Researcher: The target is the SET domain of the H3 lysine-36 specific histone-lysine N-methyltransferase from Yarrowia lipolytica.

Target sequence: ASVDVISTEKKGFGLRATKDIAAGEFVYEYVGEVIDEPTFKERTAIYTTQGVKHFYFMMLQKGEFIDATAKGGLGRFCNHSCAPNGHVEKWVVGKRLRMGIFASRHIQRGEEVTFDYN

Starting nanobody sequence: QVQLQESGGGLVQAGGSLRLSCAASERIFRYYSLGWFRQAPGREREFLAQIRSHNGSTYYAESVKDRTTISRDNAKNTVYLEMNNLNADDTGIYFCAATNVVETDDPEQYDYWGQGTQVTVSS

Modeller: All structures and effects on binding here are computed predictions, not measurements.

Researcher: Numbering each chain sequentially, what does Arg52→Gln in the binder's CDR2 do?

Modeller: Arg52 forms a salt bridge with target Glu89, and lies against target Gly24, hydrogen bonding to its backbone. The substitution is predicted to destabilize the complex greatly. No reliable pose emerges, probably because glutamine is too short to span both sites and has no charge to pair with Glu89.

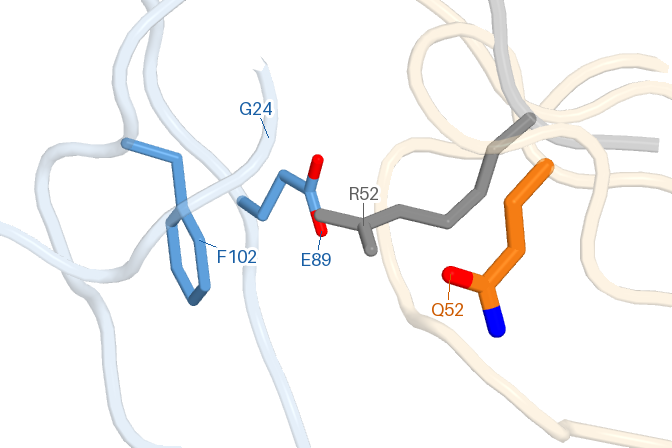
Arg52→Gln, with the old side chain gray, the new one orange, and target Gly24, Glu89 and Phe102 blue. Throughout, dashed lines are the polar contacts of just the one model drawn; only those that persist from model to model count as bonds in the text.

Researcher: What about Val102→Leu in CDR3?

Modeller: Val102 touches target Glu89 and shares a backbone hydrogen bond with target Lys90. Leucine is predicted to be beneficial, and this candidate becomes the running best. It keeps both contacts and reaches the target's Phe102, although binder Tyr31 loses touch with target Pro84. The longer side chain likely buries more hydrophobic surface.

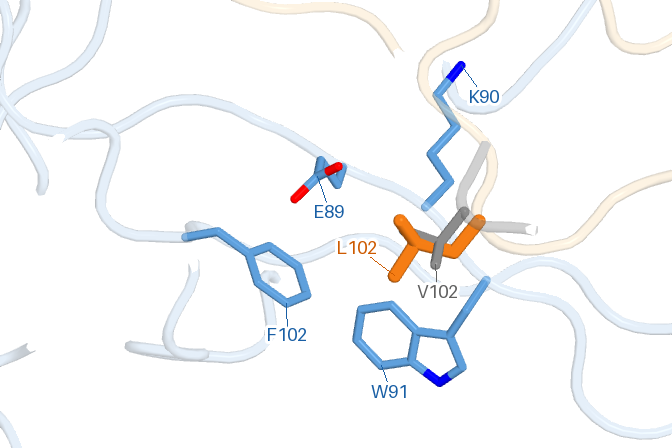
Val102→Leu beside target Glu89, Lys90, Trp91 and Phe102.

Researcher: And Arg27→Glu in CDR1?

Modeller: Arg27 makes a salt bridge with target Asp116 and a hydrogen bond to the backbone of target Asn118. Reversing the charge is predicted to be very harmful. The binder's placement becomes uncertain, plausibly because attraction to Asp116 turns into repulsion.

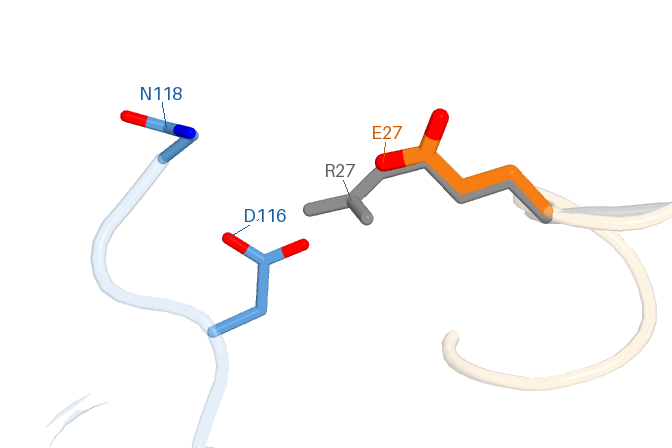
Arg27→Glu, overlaid on the earlier pose, with target Asp116 and Asn118.

Researcher: How does Arg52→Tyr fare?

Modeller: Arg52 still links target Gly24 and Glu89. The prediction is strongly deleterious, with no dependable pose. A rigid, neutral ring presumably cannot reproduce arginine's charged link.

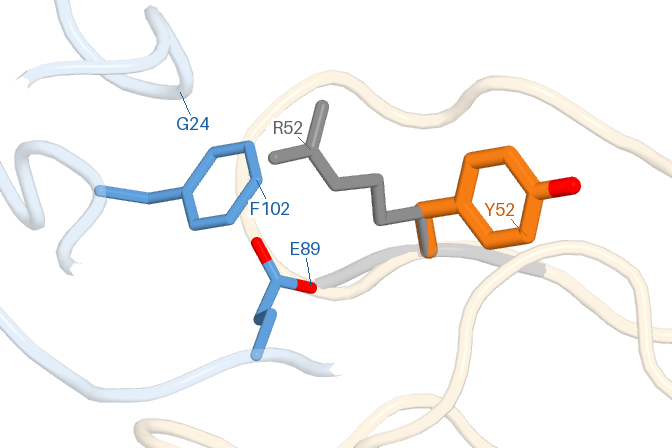
Arg52→Tyr, overlaid on the earlier pose, with target Gly24, Glu89 and Phe102.

Researcher: What happens with His54→Ile in CDR2?

Modeller: His54 hydrogen bonds to target His87 and rests against it and Ser104. Isoleucine is predicted to stabilize the complex, so it joins Leu102 in the running best. It trades His87 for target Ala23 and Gly24 while keeping Ser104, and binder Leu102 loses its contact with target Glu89. Nonpolar packing against these small residues seems worth more than the hydrogen bond.

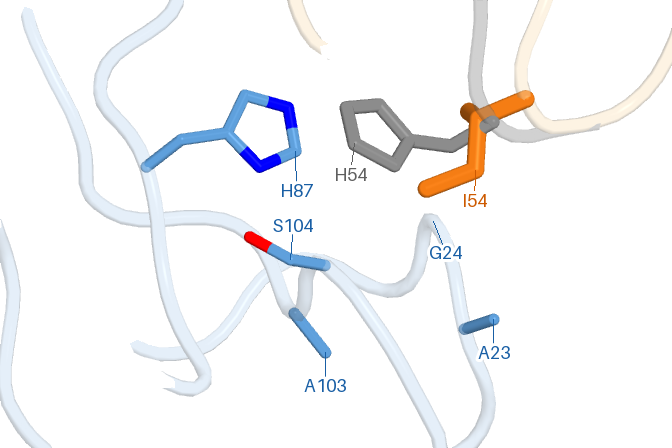
His54→Ile among target Ala23, Gly24, His87, Ala103 and Ser104.

Researcher: And Ser33→Asp in CDR1?

Modeller: Ser33 only grazes target Glu89. This candidate is predicted to be much less stable as a complex than the running best. Aspartate puts a negative charge near Glu89, so repulsion is the likely cause.

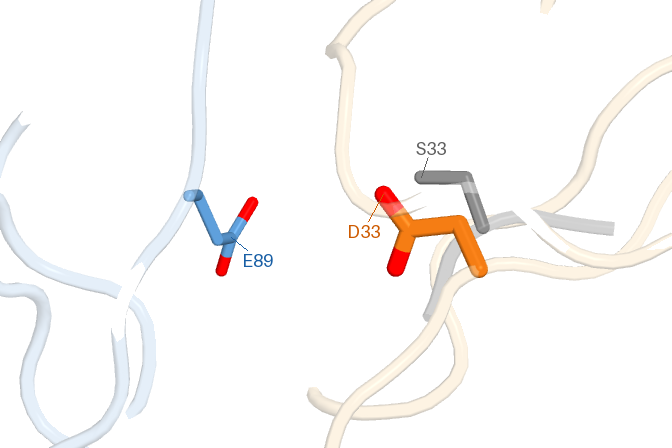
Ser33→Asp beside target Glu89.

Researcher: What does Asn100→Leu do in CDR3?

Modeller: Asn100 lies against target Lys90, and their backbones share a hydrogen bond. Leucine is predicted to be severely deleterious and yields no trustworthy pose. A backbone bond does not itself require asparagine, so the contacts leave this unexplained. The small polar side chain may help shape the loop.

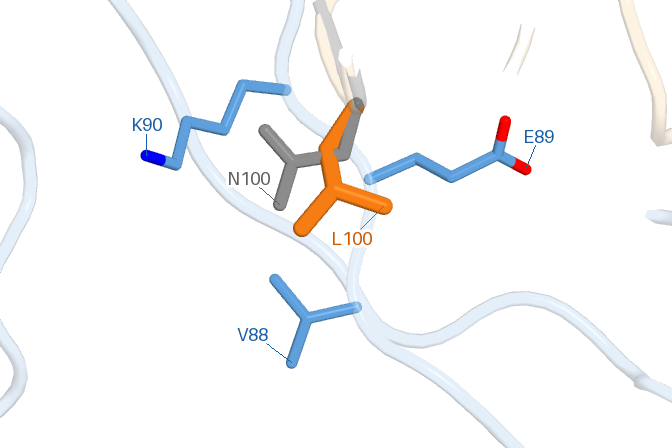
Asn100→Leu, overlaid on the earlier pose, with target Val88, Glu89 and Lys90.

Researcher: How about Ile54→Leu?

Modeller: Ile54 sits against target Ala23, Gly24 and Ser104. The substitution is predicted to be neutral, and the running best keeps isoleucine. Leucine retains Ala23 and Gly24 but not Ser104, suggesting that the first two matter more.

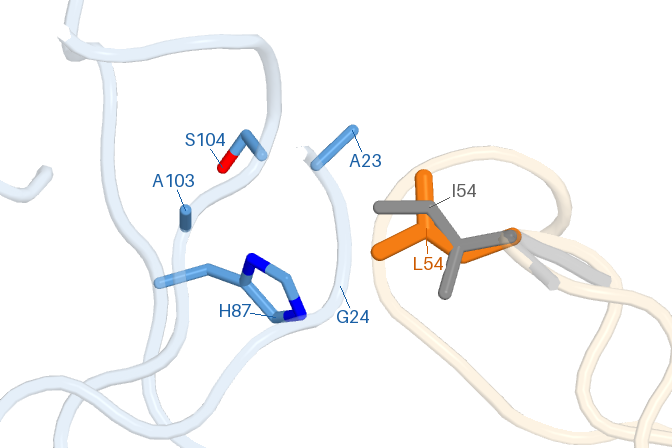
Ile54→Leu among target Ala23, Gly24, His87, Ala103 and Ser104.

Researcher: And Asn100→Tyr?

Modeller: Asn100 has its packing and backbone bond with target Lys90. Tyrosine is predicted to destabilize the complex substantially. Both contacts survive, and binder Arg27 gains a hydrogen bond to the backbone of target Asn118, but binder Leu102 loses target Trp91 and Phe102. The bulky ring may shift CDR3 away from that aromatic patch.

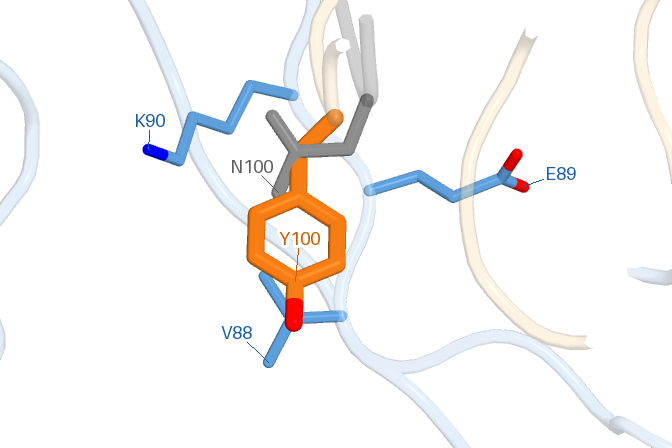
Asn100→Tyr beside target Val88, Glu89 and Lys90.

Researcher: What does Arg52→Tyr do now that Ile54 is present?

Modeller: Arg52 has the same partners, target Gly24 and Glu89. Tyrosine is again predicted to be very harmful, and the pose is unresolved. The packing from Ile54 apparently cannot make up for losing arginine.

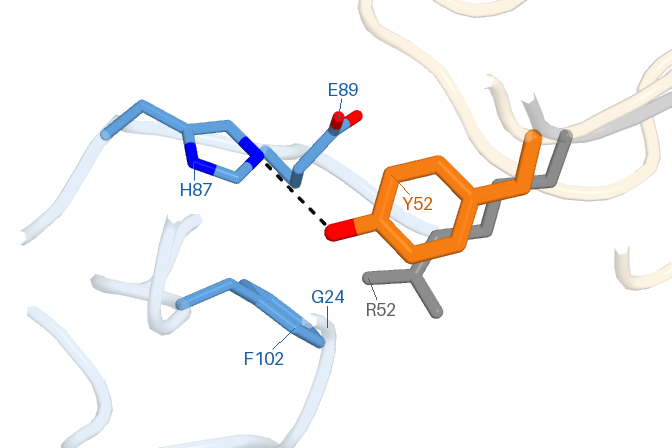
Arg52→Tyr with target Gly24, His87, Glu89 and Phe102.

Researcher: What about Asn100→Phe?

Modeller: Asn100 pairs with the target strand at Lys90. Phenylalanine is predicted to be highly deleterious, leaving no reliable placement. Since leucine and tyrosine fare similarly, this position may simply tolerate larger, more hydrophobic side chains poorly.

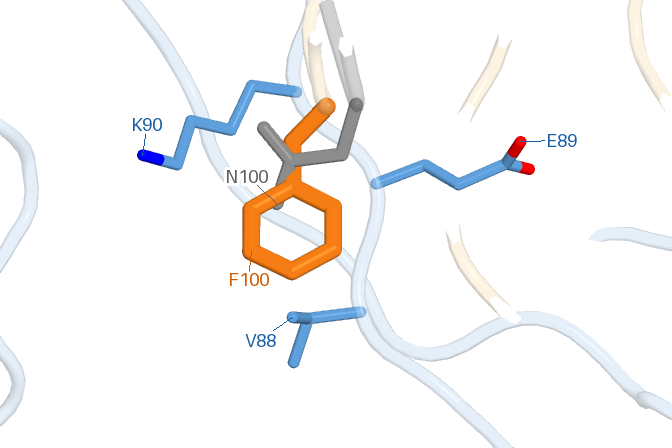
Asn100→Phe, overlaid on the earlier pose, with target Val88, Glu89 and Lys90.

Researcher: And Arg52→Ser?

Modeller: Arg52 reaches both the backbone of target Gly24 and the charge of Glu89. Serine is predicted to destabilize the complex sharply, and no clear pose results. Small, medium and aromatic neutral replacements all fare alike, which points to a need for arginine's charge and reach.

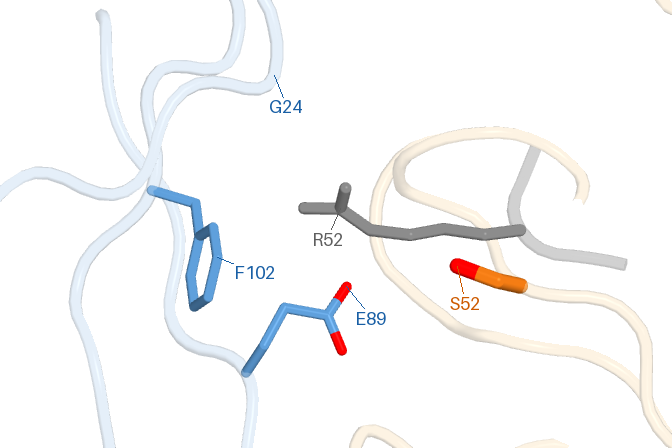
Arg52→Ser with target Gly24, Glu89 and Phe102.

Researcher: How does Tyr31→Glu in CDR1 fare?

Modeller: Tyr31 leans on target His87. The substitution is predicted to be harmless but brings no gain, so tyrosine stays. Glutamate also touches His87, while binder Arg30 picks up target Ser104 and binder Leu102 loses target Phe102. Those shifts may offset each other.

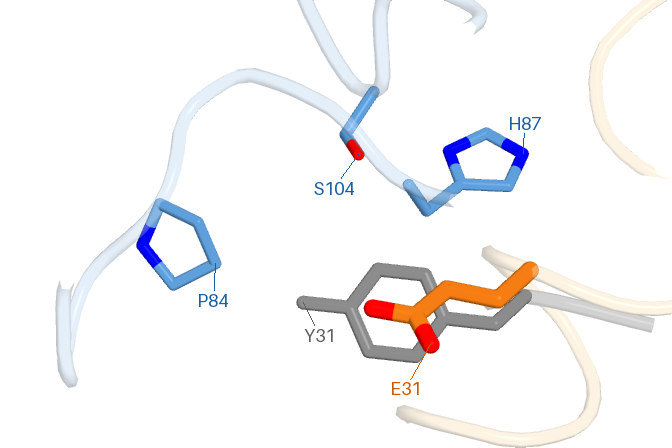
Tyr31→Glu near target Pro84, His87 and Ser104.

Researcher: What happens with Ile54→Phe?

Modeller: Ile54 contacts target Ala23, Gly24 and Ser104. Phenylalanine is predicted to be harmful. Like the original histidine, it lies against target His87 and Ser104 and misses Ala23 and Gly24. A flat ring seems to fit that loop less well than a branched aliphatic chain.

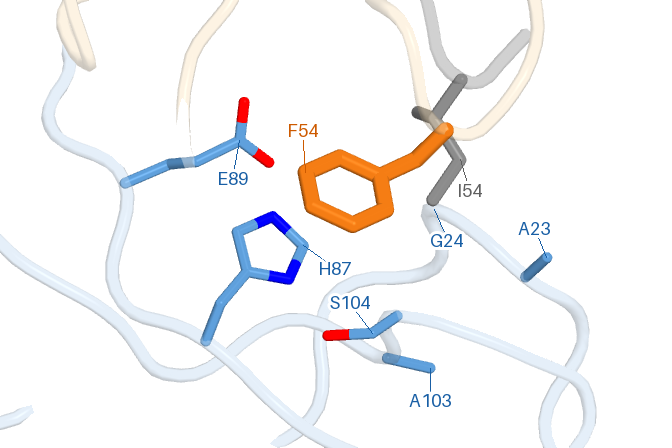
Ile54→Phe among target Ala23, Gly24, His87, Glu89, Ala103 and Ser104.

Researcher: And Tyr31→Gln?

Modeller: Tyr31's partner is still target His87. The predicted effect is neutral, leaving the running best unchanged. Glutamine keeps that contact, and again binder Arg30 gains target Ser104 as binder Leu102 loses target Phe102. The aromatic ring at position 31 appears dispensable.

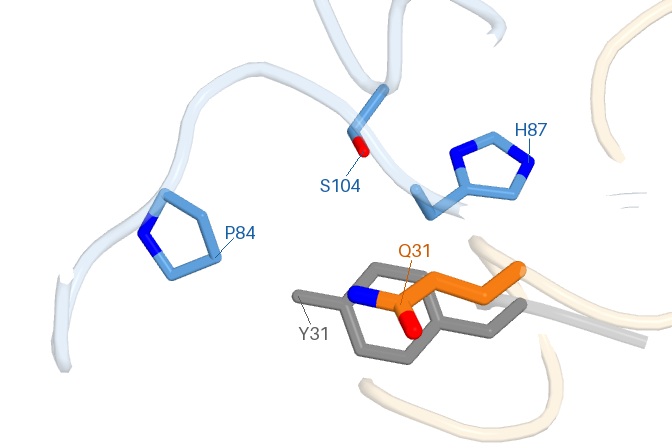
Tyr31→Gln near target Pro84, His87 and Ser104.

Researcher: Which candidate is best overall?

Modeller: The one carrying Val102→Leu and His54→Ile. Together they are predicted to stabilize the complex greatly relative to the start, and the interface is modelled with confidence.

Its sequence is: QVQLQESGGGLVQAGGSLRLSCAASERIFRYYSLGWFRQAPGREREFLAQIRSINGSTYYAESVKDRTTISRDNAKNTVYLEMNNLNADDTGIYFCAATNVLETDDPEQYDYWGQGTQVTVSS

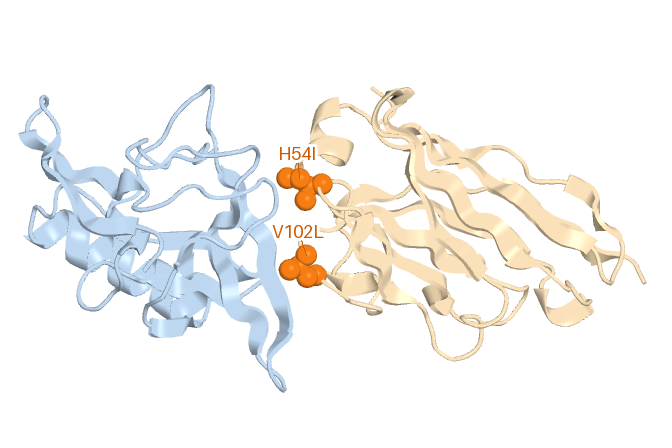
The whole final complex, with the target pale blue, the binder pale orange, and binder Ile54 and Leu102 as orange spheres.

Researcher: What does this target want from a binder?

Modeller: The predictions favor an interface carried by CDR2 and CDR3. In CDR2, they favor arginine at 52 to link target Glu89 and Gly24, and isoleucine or leucine at 54 against target Ala23 and Gly24. In CDR3, Asn100 and Leu102 make backbone hydrogen bonds with target Lys90, and leucine's length brings it to target Trp91 and Phe102. Between them, Val101 touches target Lys90 and Leu97, though no substitution tests it. Binder position 31 is permissive, meeting target His87 with tyrosine, glutamate or glutamine.

On the binder, the predictions disfavor replacing Arg52 with a neutral residue, putting a bulky hydrophobic side chain at 100 or a ring at 54, and placing an acid at 27 or 33, near the target's Asp116 and Glu89 respectively.